Scientist: The target is a cupin type-2 domain-containing protein from Pseudomonadota, and the binder is a 63-residue minibinder.

The target sequence is: MSKTARYQGPLPLDQAKSKFVLTPLEDNRFHRDGPRANVEYRDLGMADASRGRISAKHIRAVQPFGRETGWHWHDMTAHFVYVLKGWVEFKFDGMPEPVTVVAGSCLSQPAGVAHNVIRQSDDLELIEINTPADYVTVECSL

The starting binder is: MKILSRKEARRAFLRILRRLRSPDAYKRVLRVFRLLFGKGRRRFSKSEIRVTFPDGTIIVYKV

Predicted structure:
């Protein structure tokens, strides 16, 4: 007798749709192997826990901001930023004015739209979340 | 890293597409391929495109 889809109670742990993952700082360090040289990245475990559906990173500045990131876009379906410290300023293709996001604020970036980080504070820290977890980045001029 | 011709970049991109195992990843990357190398190509004011893939692979080419 095959299992029925009519069960309505909570899933048992071994059938959870995402894994339990706890990422204390001491066990999951920042690294510099990301696209921006002036920041460090810490993988928050969501790509693994969600089986590739969501990525989340803690990003912090470790050098003064020297120059714009340049125009780029990602093959994402959602792109979210929550600023923990400092501020960051974006330009988005199709928007006439830059957007400054300060500590405590969050931003849903229009996914797939070209953007450019044009300024940021030296103490910037933020959380970045995207779907899917893996994506292609294209850097180009506009 | 070596800057490729557009033709060389197209071939390298196709090689990456052939190696993708996930149908969803394939569809997404194919969409990017069509935007970069498709018939209705975009005008670029600057000469270089840099594409970074999830596995860290980078293709840089001249438009």

Where do they meet?

Colleague: Mainly along the target's C-terminal stretch, P132 to S141. The binder's first strand pairs with it, backbone to backbone, while its second helix covers target W73, D75, P132 and V138. All structures and outcomes here come from a prediction model, not from measurement.

Scientist: Is binding gained or reduced with L36W/P54L in the binder?

Colleague: Greatly reduced, by prediction. Helix residue L36 originally rests on target V138, and loop residue P54 on target D134 and Y135. The variant cannot be placed reliably. Tryptophan may be too bulky, or the loop may need proline's rigidity.

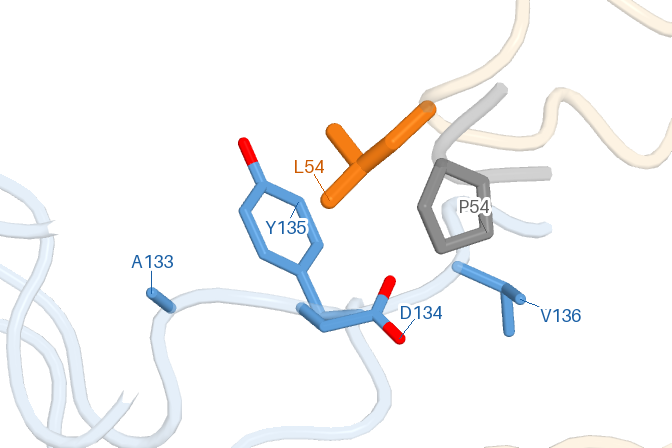
P54L beside target D134, Y135 and V136, with the old side chain gray, the new one orange and target residues blue. These views use one predicted model apiece and draw its polar contacts as dashes; the text follows the consensus of the predictions, so the two can differ.

Scientist: Is R41N/P54K a gain or a loss, in your view?

Colleague: Seemingly a large loss, with no dependable predicted complex. Binder R41 has no steady target contact, so suspicion falls on replacing the compact proline against target Y135 with a flexible, charged lysine, though neither substitution is tested alone.

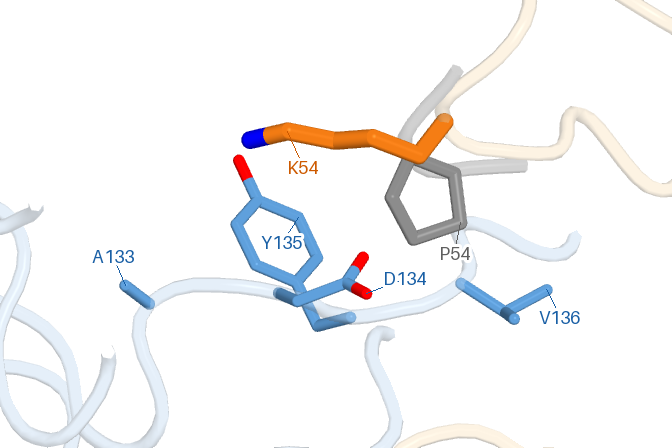
P54K with target A133 through V136.

Scientist: Tell me whether L35T/V51D gains or loses affinity.

Colleague: It loses much of its predicted affinity, and its position becomes uncertain. Binder L35 lies against target W73, and strand residue V51 against target V138. Aspartate would put a charge on a nonpolar contact, and threonine suits helices less well than leucine, so either could hurt.

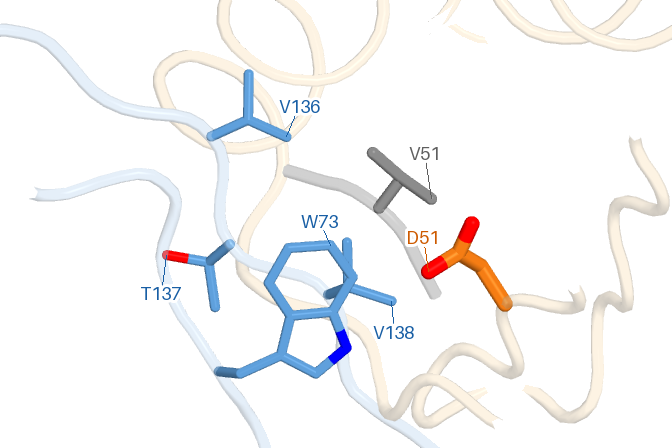
V51D laid onto the earlier design's pose, with target W73 and V136 through V138.

Scientist: Compared with the current lead, does I49K/R50F improve binding?

Colleague: No, predicted binding declines sharply, so the starting design still leads. There, binder I49 touches target C140, and binder R50 forms a salt bridge with target E139. No convincing arrangement emerges for the variant, but lysine is a poor match for cysteine's nonpolar surface, and phenylalanine cannot pair with a charge as arginine does.

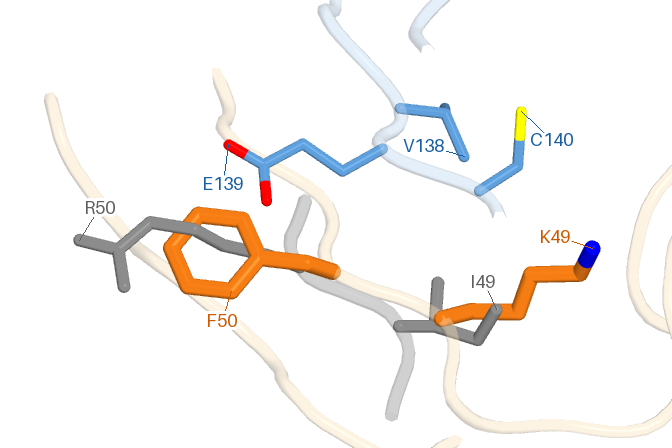
I49K/R50F with target V138, E139 and C140.

Scientist: For A25K/F44Y, which way does binding move?

Colleague: Upward: predicted binding improves, and this becomes the current lead. Binder A25 has no steady contact, whereas the longer, positive K25 forms a salt bridge with target D134. In the binder's loop, F44 only grazes target S141, but Y44 settles against target C140 and L142. Binder R28 also gains salt bridges to target D75 and D134 and a hydrogen bond to the D75 backbone. Charge pairing and packing may both contribute.

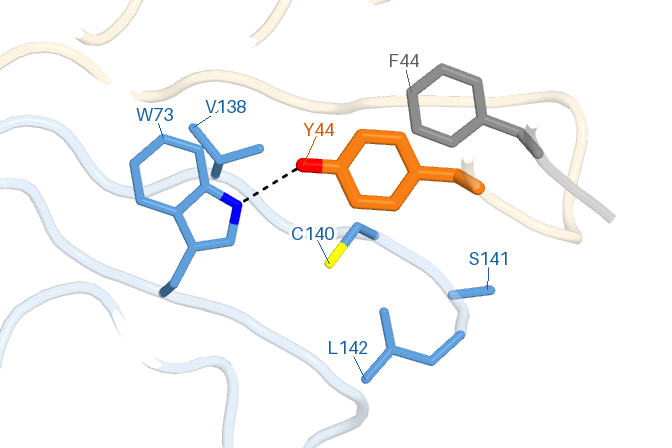
F44Y with target W73, C140, S141 and L142.

Scientist: Is V29P/R50H deleterious to binding?

Colleague: Yes, severely so in the model. Binder H50 keeps R50's backbone pairing and packing with target E139. Binder V29 brushes target D75 and V136, P29 only D75, and binder R28 loses its salt bridge to target D134. Proline lacks the backbone hydrogen that a helix uses for bonding, so it may distort the turn carrying R28.

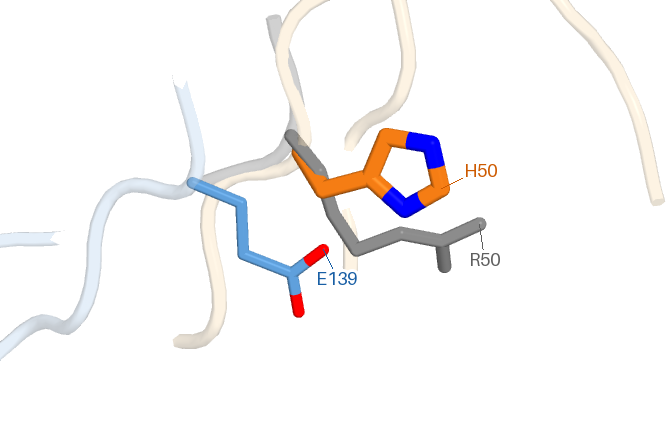
R50H beside target E139.

Scientist: Is binding gained or reduced with R28Y/E48R?

Colleague: Heavily reduced, the prediction says, and no trustworthy pose remains. Binder R28 links target D75 and D134 while leaning on P132, and neutral tyrosine cannot replace those salt bridges. Binder E48 scarcely reaches target E139, making R28Y the likelier cause.

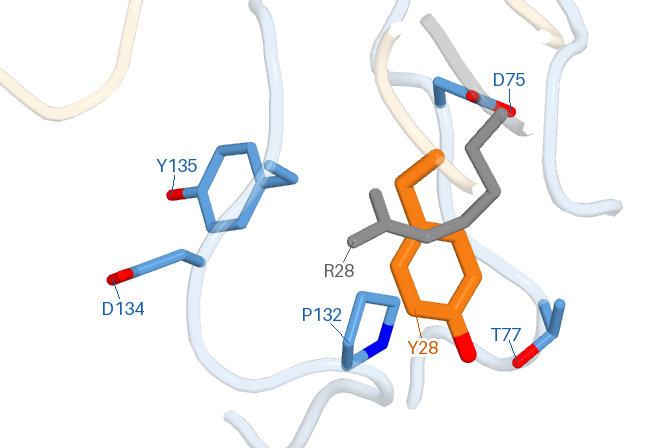
R28Y with target D75, P132 and D134.

Scientist: Would you call Y44F/R50L a gain or a loss?

Colleague: Seemingly a loss of predicted binding. Without the hydroxyl, binder F44 holds target C140 but no longer L142. Binder L50 retains the backbone pairing and packing with target E139, though it offers that acid no positive charge. Binder R28 also loses its hydrogen bond to the target D75 backbone. Either substitution could be responsible.

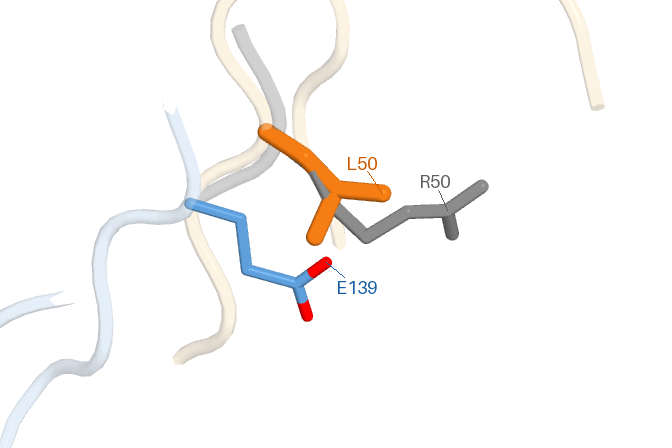
R50L beside target E139.

Scientist: Does S45I/I49K gain or lose affinity?

Colleague: It loses predicted affinity. In the current lead, binder S45 hydrogen bonds to the backbone of target S141 and L142, whereas I45 merely rests on L142. Binder K49 gives up I49's packing on target C140 and hardly meets E139, while binder L36 comes away from target V138. A possible charge attraction apparently fails to repay the lost packing and hydrogen bonds.

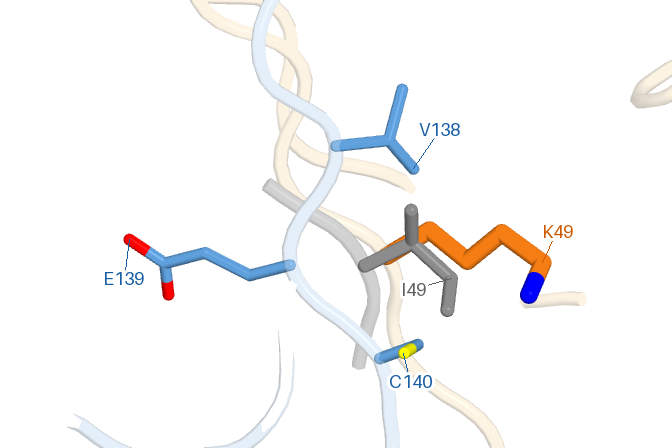
I49K with target V138, E139 and C140.

Scientist: Against the current lead, does A12E/V29Y improve binding?

Colleague: Yes, modelled binding improves, and both substitutions carry forward. Where binder V29 only skims the target, the larger Y29 packs against target V136, and binder P54 gains contact with that valine too. Binder position 12, in the first helix, has no steady contact before or after. The aromatic ring probably fills spare space, although its effect isn't isolated.

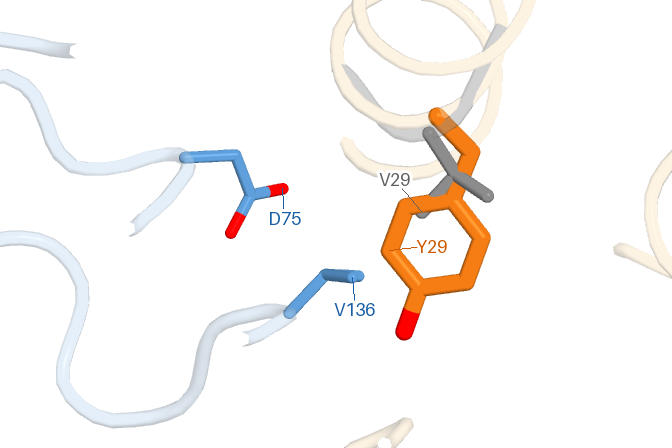
V29Y with target D75 and V136.

Scientist: For L35E/E48T, what is the direction of any change?

Colleague: Upward: computed binding improves, making this the current lead. Binder E35 lies on target W73 as leucine did, T48 is as marginal to target E139 as E48 was, and binder K46 stops packing on target S141. These contacts don't explain the gain.

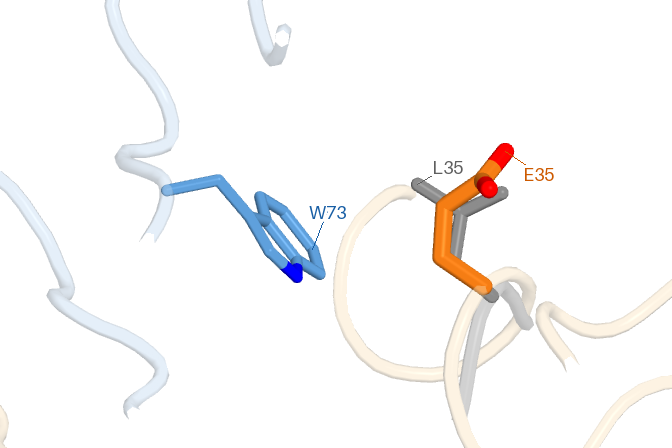
L35E beside target W73.

Scientist: Is K25N/R50Y deleterious?

Colleague: Yes, it is predicted to be very deleterious, and the binder's placement is unresolved. In the current lead, binder K25 and R50 form salt bridges with target D134 and E139 respectively. Both replacements are neutral, which probably removes attraction at each end of the target strand.

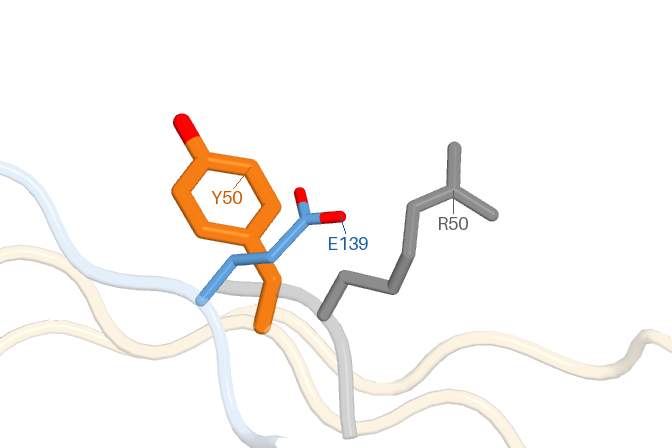
R50Y beside target E139.

Scientist: With V32R/E35H, is binding gained or reduced?

Colleague: Predicted binding is greatly reduced, without a reliable structure to inspect. Binder V32 nestles among target W73, D75 and V136, where arginine may be too long despite the nearby acid. Histidine could also disturb the contact that binder E35 makes with target W73.

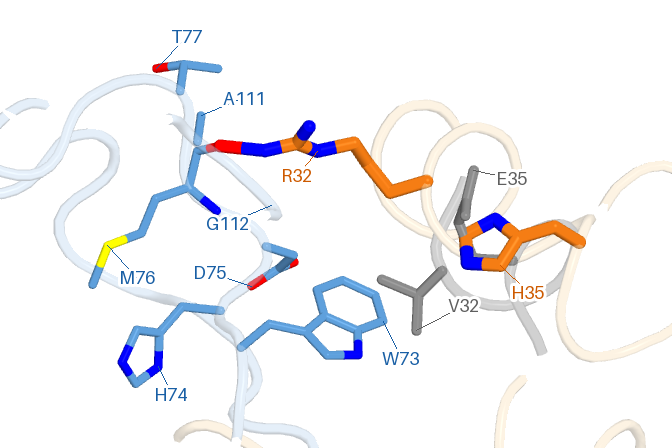
V32R/E35H with target W73 through T77, A111 and G112.

Scientist: Do you read R28Y/Y29R as a gain or a loss?

Colleague: Seemingly a large loss, as modelled. Binder Y28 touches target T77 and P132 but lacks arginine's bonds to D75 and D134. Binder R29 keeps contact with target V136 and picks up a salt bridge to D75, while binder P54 loses V136. Moving the positive charge along by one residue evidently doesn't reproduce the original network.

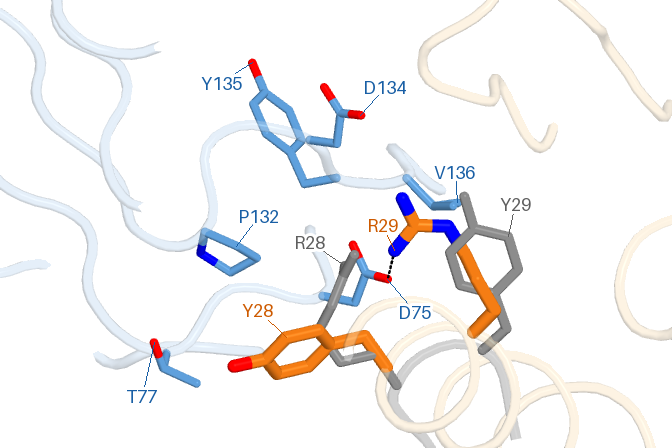
R28Y/Y29R with target D75, T77, P132, D134 and V136.

Scientist: Tell me whether P23E/S47G gains or loses affinity.

Colleague: Neither; expected affinity is about the same, and the current lead stays. Binder position 23 makes no steady contact either way, and G47, like serine, just brushes target S141. Such peripheral positions plausibly have little to lose.

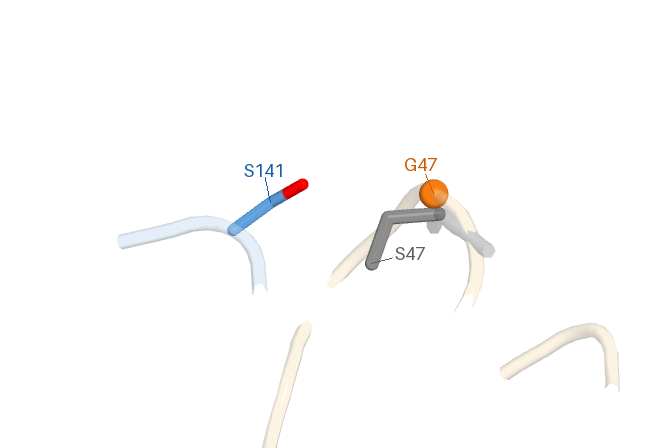
S47G beside target S141.

Scientist: Does S45T/P54W improve on the current lead?

Colleague: No, predicted binding declines. Binder S45 has no steady contact in this lead, nor does T45. Binder P54 sits against target D134, Y135 and V136, while W54 trades V136 for A133. The larger ring may fit less snugly, or the loop may miss proline's constraint.

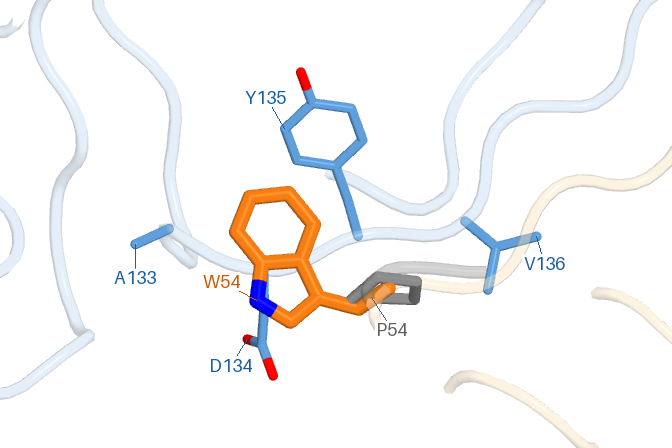
P54W with target A133 through V136.

Scientist: Which direction does binding take with K25Y/R50H?

Colleague: Downward: predicted binding deteriorates steeply, and no clear binding mode emerges. Tyrosine is neutral and histidine mostly so, leaving them unlikely to sustain the salt bridges to target D134 and E139. This echoes K25N/R50Y, again without separating the two positions.

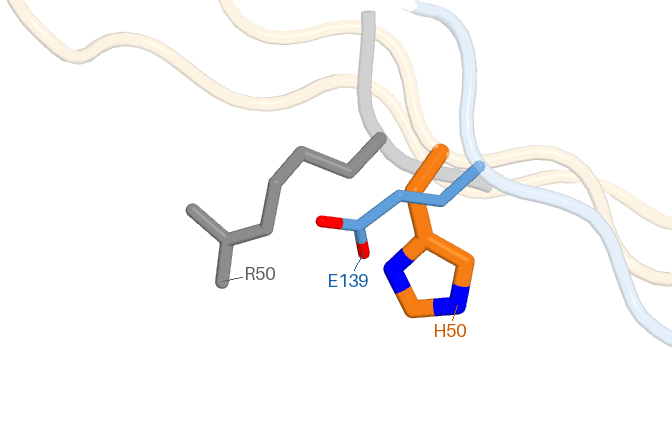
R50H next to target E139.

Scientist: Is R42L/P54W deleterious to binding?

Colleague: Yes, strongly, by prediction. Binder R42 lies on target W73 and hydrogen bonds to the backbone of target G112, whereas L42 makes no lasting contact. Binder W54 keeps target D134 and adds a backbone hydrogen bond with Y135, but loses proline's packing on Y135 and V136. Binder R28 also stops packing on target D75. New contacts from binder R43 to target D93, and binder K46 to target C140 and S141, don't compensate. The drop exceeds that of S45T/P54W, suggesting that R42 matters.

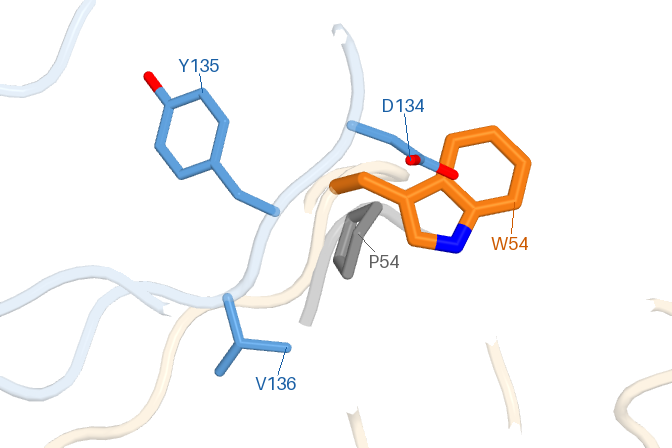
P54W with target D134, Y135 and V136.

Scientist: Which design is best overall?

Colleague: The one carrying A12E/A25K/V29Y/L35E/F44Y/E48T. Its predicted binding is far better than the starting design's, and its interface is modelled with confidence.

Its sequence is: MKILSRKEARREFLRILRRLRSPDKYKRYLRVFRELFGKGRRRYSKSTIRVTFPDGTIIVYKV

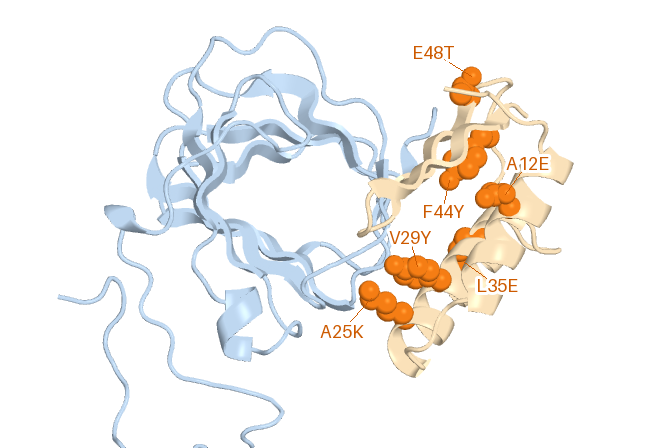
The whole final complex, with the target pale blue, the binder pale orange and side chains that differ from the start as orange spheres.

Scientist: What does this target want from a binder?

Colleague: The predictions favor a binder strand that pairs with the backbone of target T137 and E139, with nonpolar I49, V51 and F53 covering target C140, V138 and V136, followed by proline at 54. They favor positive side chains facing the target's acids: K25 at D134, R28 between D75 and D134, and R50 at E139. Around these, binder Y29 covers target V136, L36 covers V138, and Y44 packs on C140 and L142 while hydrogen bonding to W73. That tryptophan also meets the binder's compact V32, along with E35 and R42.

Because substitutions come in pairs, individual roles remain inferences. Still, the predictions disfavor designs that neutralize those positive residues or R42, put charges at 32, 49 or 51, place proline at 29 within the helix, or replace the proline at 54.